Scientist: The target is a metal-binding protein from Endozoicomonas montiporae: MQDSIHGHNVLNLIREHNQPVNIDELLTAISQHFGTESRFHTCSAEGLSADQLVELFLAKGKLVLENEQIHFVGCRCKH

The starting nanobody, numbered sequentially rather than by an antibody scheme, is: EVQLVESGGGVVQPGGSLRLSCVASRIIVSDTWMAWYRQTPGNQRDWLATIFRLGLLYYADSVKGRFTVSRDNAKNTVYLQMNSLRPEDTALYYCRDILRNYWGQGTLVTVSS

The two are predicted to dock like this:
């Protein structure tokens, strides 16, 4: 069992990727980068799968879906 | 096997409304990410909207304010309410289970006078 991966690593992966990514392509990219069996945590949640982590970030407004593509909210956001 | 069955398509005049249904079997619509797409001949499928497990909703700019997605967990069904329809909305409409990548067969919507 590998150590849990902090969710900011996934946010960094998205931010450093300067091409648009569809939401299902994002899940594939996370799996390829961190491994298919990886678990994730945040300050308030543990034991998250990649899809649960992405959904948490969407709910918290750290990610947004625009035209099927995932965007990191932090460079252009005032909301 | 997983089945998604769209229904509710038909012919409607510009400015009209239709409600599409996507009934799922062998999956639970609240345990996955459900989405609506549409396709015109010779083109790729266009994303319209996604409803996430916790009810978070996203819409394409082209339909925002006119289309509404809802979910009825007791009927294992996702709906697309389409208002203020335009001829440009004429297409074959599909629902999709994103996490499992299952697609329905589509329901045809024709908007013409």
């Amino acid at each position: 069992m590998q150590d849990s991966i902090h969710g900011h690593n996934v946010l960094n992966l998205i931010r450093e990727h300067n091409q648009p990514v569809n939401i299902d392509e994002l899940l594939t990219a996370i799996s390829q980068h961190f491994g298919t069996e990886s678990r994730f945590h945040t300050c308030s949640a543990e034991g998250l799968s990649a899809d649960q982590l992405v959904e948490l970030f969407l709910a918290k407004g750290k990610l947004v879906l625009e035209n099927e593509q995932i965007h990191f909210v932090g460079c252009r956001c005032k909301h | 096997e997983v089945q998604l069955v769209e229904s509710g398509g038909g012919v409607v005049q510009p400015g009209g409304s239709l409600r599409l249904s996507c009934v799922a079997s062998r999956i639970i619509v609240s345990d996955t990410w459900m989405a609506w797409y549409r396709q015109t001949p010779g083109n790729q499928r266009d994303w319209l909207a996604t409803i996430f497990r916790l009810g978070l909703l996203y819409y394409a700019d082209s339909v925002k304010g006119r289309f509404t997605v809802s979910r009825d967990n007791a009927k294992n069904t996702v709906y697309l309410q389409m208002n203020s329809l335009r001829p440009e909305d004429t297409a074959l409409y599909y629902c999709r289970d994103i996490l499992r990548n299952y697609w329905g067969q589509g329901t045809l919507v024709t908007v013409s006078s």

Colleague: All the structures and effects here are computed predictions, untested by experiment.

Scientist: Take the binder's Arg53 to Gln, Leu54 to Ile and Leu99 to Asn. In CDR2, Arg53 forms salt bridges with target Asp51 and Glu55, and Leu54 makes a backbone hydrogen bond to Glu55. In CDR3, Leu99 grazes target Leu27 and Asp51. How would predicted affinity compare?

Colleague: It is higher, and this variant becomes the parent. Gln53 hydrogen-bonds to both acids, Ile54 keeps the backbone bond and rests against Glu55, and Asn99 hydrogen-bonds to Asp51. Binder Tyr58 loses target Val64, and binder Arg96 its salt bridge to target Glu68. Neutral donors seem to suit the acidic patch, but no single substitution can be credited.

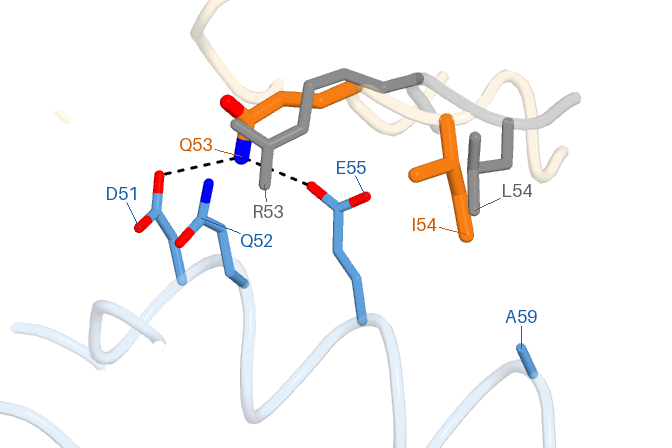
Arg53 to Gln and Leu54 to Ile near target Asp51 and Glu55, with old side chains gray, new ones orange and target residues blue. Here and below, any dashes link polar atoms that lie close in one sampled model; the text follows the consensus of the predictions, so the two can differ.

Scientist: Binder Phe52, in CDR2, sits against target Ile23, Glu55, Leu58 and Leu65. Does Phe52 to Trp gain or lose predicted affinity?

Colleague: It loses a great deal, and no reliable binding position emerges. The larger indole probably overfills this mostly hydrophobic site.

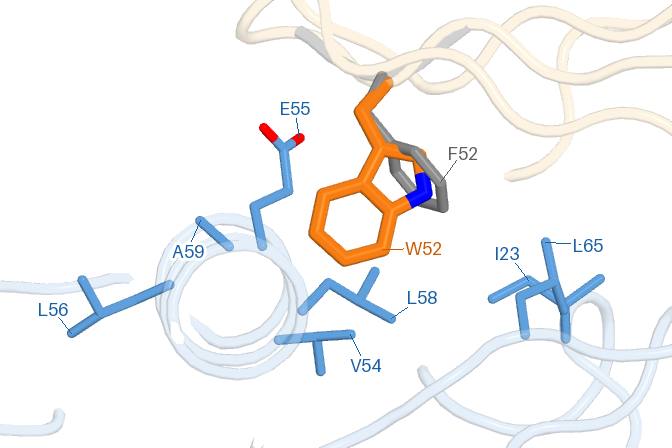
Phe52 to Trp, overlaid on the parent's pose, with target Ile23, Glu55, Leu58 and Leu65.

Scientist: Binder Thr50, also in CDR2, only brushes target Leu65. Does Thr50 to Ser tighten or loosen the modelled complex?

Colleague: It loosens it sharply. Ser50 brushes target Ile23 instead, and binder Phe52 loses Leu65. Threonine's methyl group may help seat that ring, though such small contact changes hardly explain so large a drop.

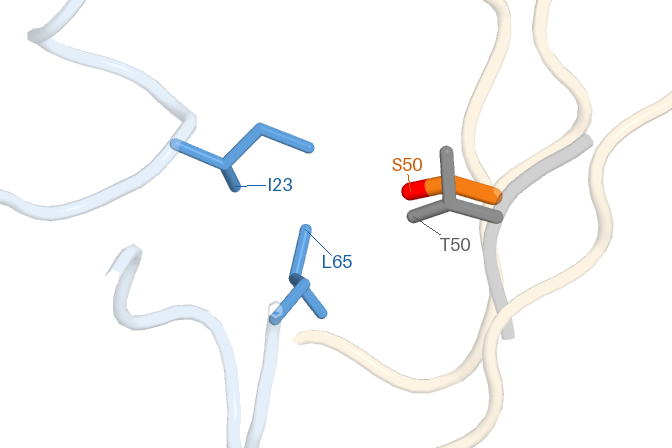
Thr50 to Ser beside target Ile23 and Leu65.

Scientist: Is predicted binding enhanced by Phe52 to Asp, replacing the binder's ring between target Ile23, Glu55, Leu58 and Leu65?

Colleague: No, it is greatly diminished, with no dependable pose. Aspartate presumably gives up the hydrophobic contact and puts a negative charge beside Glu55.

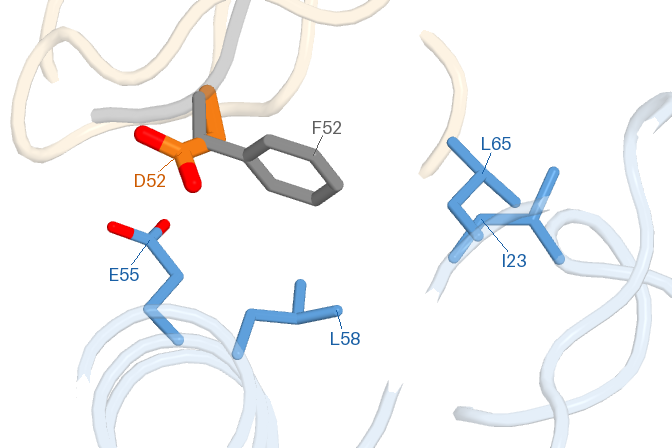
Phe52 to Asp, overlaid on the parent's pose, among target Ile23, Glu55, Leu58 and Leu65.

Scientist: Now combine the binder's Asp31 to Lys, Phe52 to Asn and Gln53 to Asp. Asp31, in CDR1, has no lasting target contact, Phe52 occupies the hydrophobic site, and Gln53 bonds to target Asp51 and Glu55. What is the predicted consequence?

Colleague: Decline. It is steep, and the binder's placement becomes uncertain. Losing the ring and facing acids with another acid could both hurt, but their effects can't be separated from that of Lys31.

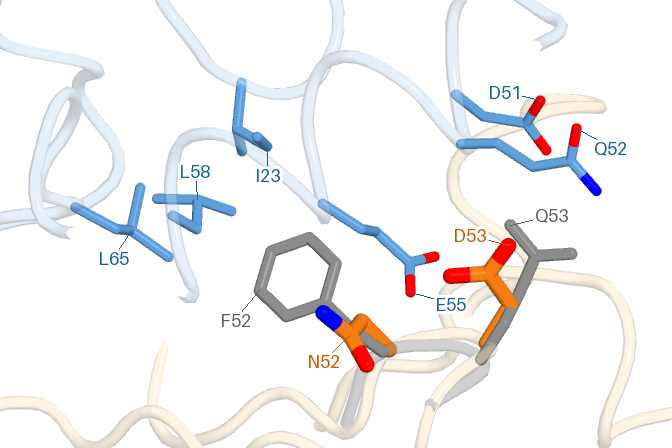
Phe52 to Asn and Gln53 to Asp, overlaid on the parent's pose, near target Ile23, Asp51, Glu55 and Leu58.

Scientist: Binder Asn99 hydrogen-bonds to target Asp51. Imagine only Asn99 to Pro. How would predicted affinity compare with the parent's?

Colleague: It is much lower. Pro99 lies against target Leu27 and Asp51 but cannot donate a hydrogen bond. Binder Trp33, Trp47 and Tyr58 also lose close contact with target Glu55, Leu65 and Leu58, respectively, suggesting that proline's rigid backbone disturbs the wider fit.

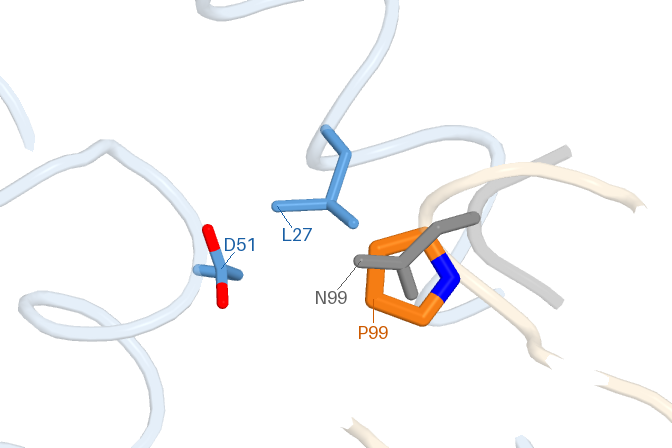
Asn99 to Pro beside target Leu27 and Asp51.

Scientist: Consider the binder's Trp33 to Tyr, Arg96 to Gln and Asn99 to Arg. Trp33, in CDR1, spans target Ile23, Leu27, Asp51, Val54 and Glu55, hydrogen-bonding to the last. Arg96, in CDR3, pairs with target Asp24, and Asn99 bonds to Asp51. Is predicted affinity gained or lost?

Colleague: Much is lost, and no convincing complex forms in the model. Tyrosine may cover too little of the indole's footprint, although the other substitutions could contribute.

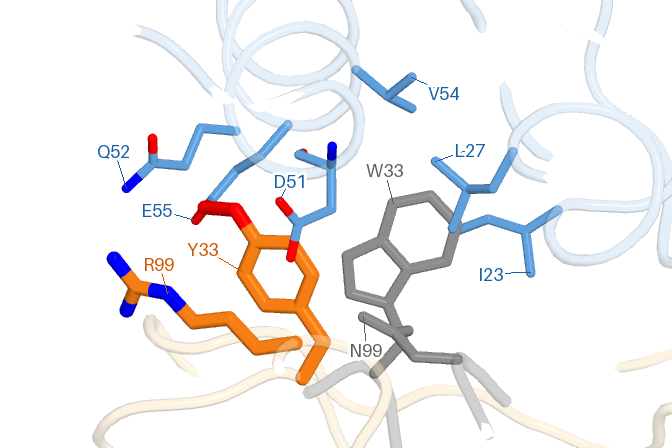
Trp33 to Tyr and Asn99 to Arg near target Ile23, Leu27, Asp51, Val54 and Glu55.

Scientist: What about the binder's Ile54 to Tyr, Tyr58 to Leu and Asn99 to Met? Ile54 meets target Glu55, Tyr58 in CDR2 covers target Leu58 and Leu65, and Asn99 bonds to target Asp51. Does the modelled complex tighten or loosen?

Colleague: It loosens greatly, leaving the pose unresolved. Added bulk at 54, the missing ring at 58 and the missing amide at 99 are all plausible causes.

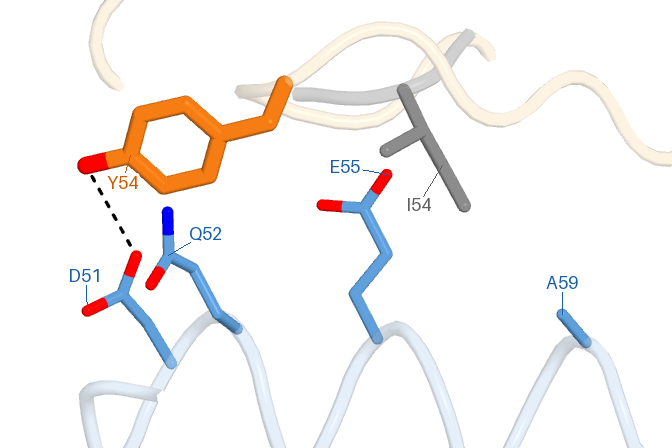
Ile54 to Tyr near target Asp51, Gln52, Glu55 and Ala59.

Scientist: Take Phe52 to Trp, Leu56 to Ile and Tyr58 to Phe, all in the binder's CDR2. The original residues all touch target Leu58, with Leu56 also reaching Ala59 and both rings reaching Leu65. Is predicted binding enhanced?

Colleague: No, it is strongly diminished, without a trustworthy pose. Trp52 alone does the same, so this says little about the other substitutions.

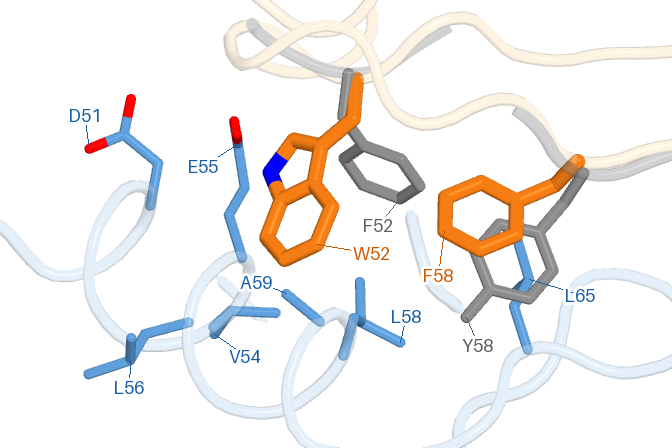
Phe52 to Trp and Tyr58 to Phe, overlaid on the parent's pose, near target Glu55, Leu58 and Leu65.

Scientist: Binder Arg96 lies against target Asp24 and forms a salt bridge with it. What is the predicted effect of Arg96 to Ser?

Colleague: Negligible. The parent stays. Ser96 makes no persistent target contact, binder Ile98 gains target Ile23, and the binder's framework Tyr37 loses its hydrogen bond to target Glu68. The salt bridge looks dispensable, perhaps because water competes for those charges.

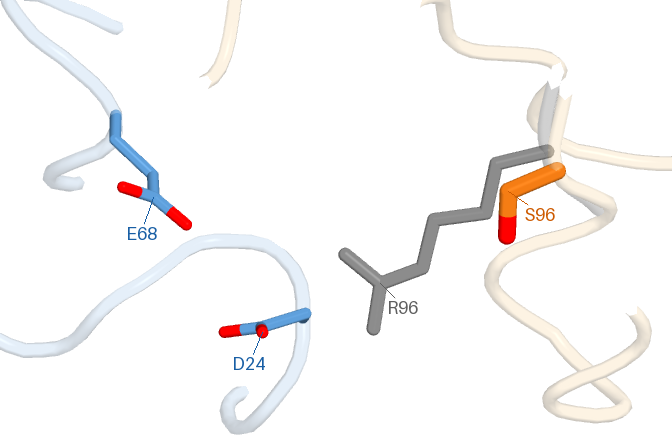
Arg96 to Ser near target Asp24 and Glu68.

Scientist: Binder Leu56 rests on Leu58 and Ala59 in a target helix. How would predicted affinity compare with Leu56 to Ser?

Colleague: It is lower. Ser56 has no stable hold on the target, while binder Ile54 loses side-on contact with target Glu55 and binder Tyr58 loses target Leu58. Serine is probably too short and polar to cover this patch.

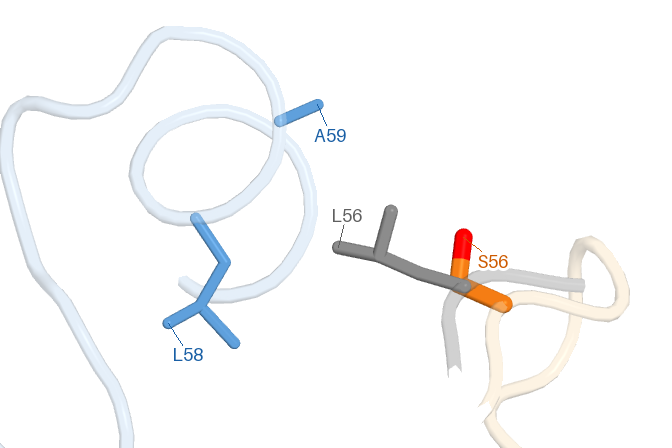
Leu56 to Ser beside target Leu58 and Ala59.

Scientist: And Leu56 to Ile, at that same binder contact with target Leu58 and Ala59? Does predicted affinity rise or fall?

Colleague: Neither, to any real extent, so the parent keeps leucine. Ile56 retains both contacts, and binder Tyr58 picks up target Val64. Hydrophobic bulk seems to matter more here than branching.

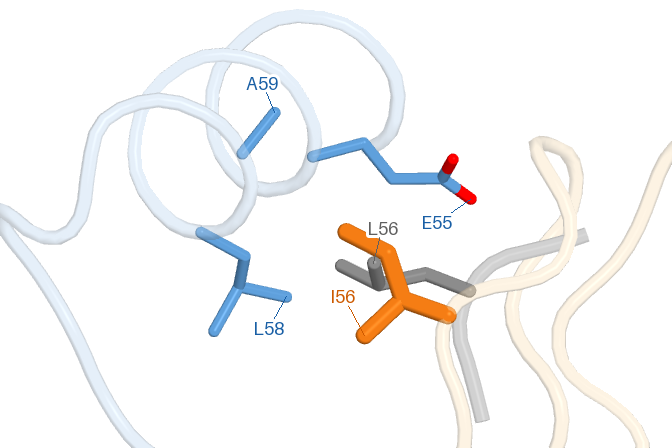
Leu56 to Ile near target Glu55, Leu58 and Ala59.

Scientist: Binder Tyr58 lies across target Leu58 and Leu65. Does Tyr58 to Asp tighten or loosen the modelled complex?

Colleague: It loosens it considerably. Asp58 still touches Leu65 and hydrogen-bonds to the backbone of target Glu68, but no longer reaches Leu58. Binder Trp47, Phe52 and Arg96 lose packing against target Leu65, Leu58 and Asp24, respectively. The new bond apparently cannot replace a ring covering hydrophobic surface.

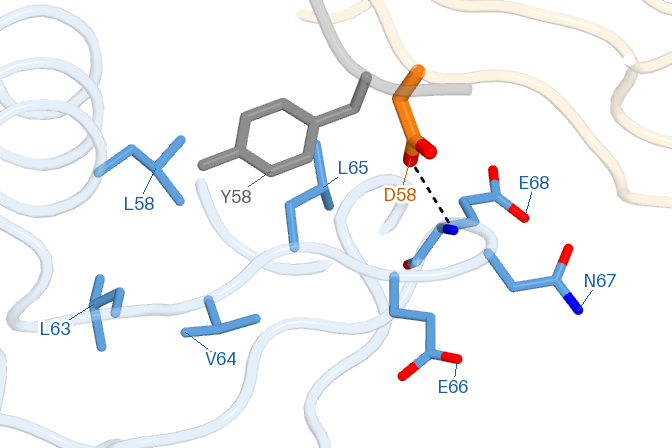
Tyr58 to Asp near target Leu58, Leu65 and Glu68.

Scientist: Is predicted binding enhanced by Arg96 to His, at the binder's salt bridge to target Asp24?

Colleague: Yes, it is enhanced, and this becomes the parent. His96 only skims Asp24, while binder Ile98 gains target Ile23. Serine brings that gain too, so it can't be the whole explanation. Unlike serine, histidine preserves the bond from binder Tyr37 to target Glu68, which may account for the difference.

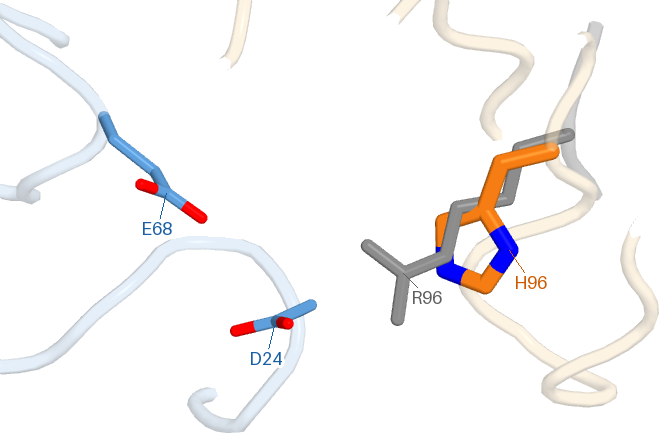
Arg96 to His near target Asp24 and Glu68.

Scientist: Combine the binder's Ile54 to Tyr, Tyr58 to Phe and Ile98 to Arg. Ile54 contacts target Glu55, Tyr58 covers target Leu58 and Leu65, and Ile98 in CDR3 meets target Ile23 and Asp24. What is the predicted result?

Colleague: Deterioration. It is severe, with no well-defined pose. Arginine may suit Ile23 poorly, or Tyr54 may crowd the helix, but none of these substitutions appears alone.

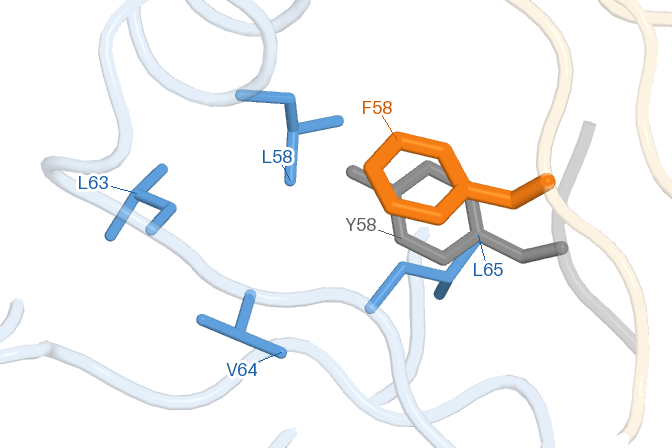
Tyr58 to Phe near target Leu58, Leu63, Val64 and Leu65.

Scientist: Binder Trp33 covers target Ile23, Leu27, Asp51 and Val54, and both touches and hydrogen-bonds to Glu55. How would predicted affinity compare with Trp33 to Ile?

Colleague: It is far lower, and the binder finds no clear placement. Hydrophobicity alone seems insufficient, since isoleucine lacks both the indole's broad face and its NH donor.

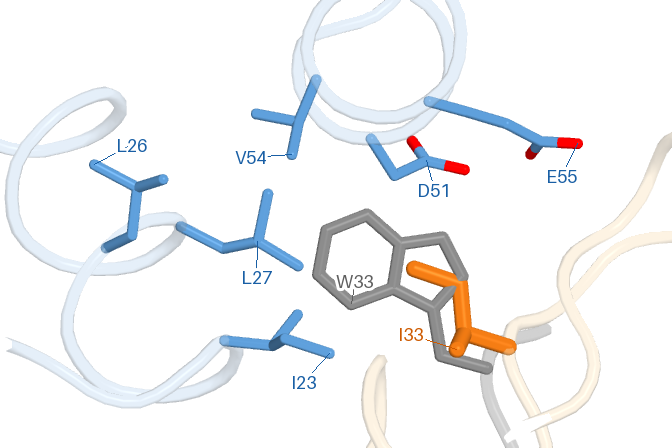
Trp33 to Ile among target Ile23, Leu27, Asp51, Val54 and Glu55.

Scientist: Which design is best overall?

Colleague: The one carrying Arg53 to Gln, Leu54 to Ile, Arg96 to His and Leu99 to Asn. It is predicted to bind far better than the start, with a confidently modelled interface. Its sequence is: EVQLVESGGGVVQPGGSLRLSCVASRIIVSDTWMAWYRQTPGNQRDWLATIFQIGLLYYADSVKGRFTVSRDNAKNTVYLQMNSLRPEDTALYYCHDINRNYWGQGTLVTVSS

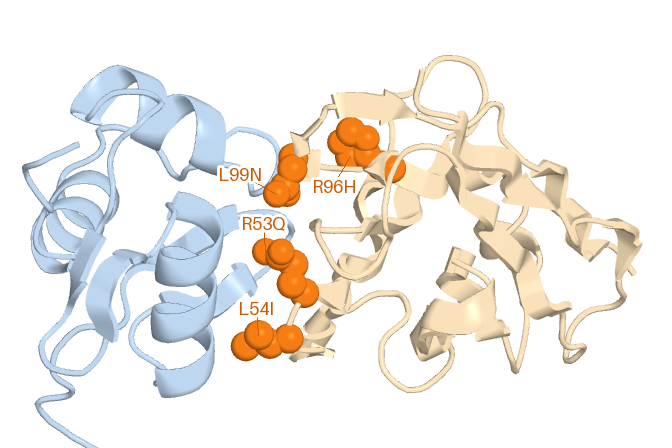
The whole final complex, with the target pale blue, the binder pale orange and side chains that differ from the start as orange spheres.

Scientist: So what does this target want from a binder?

Colleague: The predictions favor aromatic cover for the target's Ile23, Leu27, Val54, Leu58 and Leu65, supplied by binder Trp33, Phe52 and Tyr58. Beside them, they favor threonine at binder position 50 and leucine or isoleucine at 56. Binder Ile98 adds contact with target Ile23, and framework Trp47 and Tyr37 reach the target's stretch from Leu65 to Glu68, though none of these is varied alone.

At target Asp51 and Glu55, the preferred combination is binder Gln53, Ile54 and Asn99, offering neutral hydrogen bonds. Histidine is favored at binder position 96, where a salt bridge seems unnecessary. On these predictions, avoid isoleucine at the binder's position 33, tryptophan at 52, aspartate at 52 or 58, serine at 50 or 56, and proline at 99.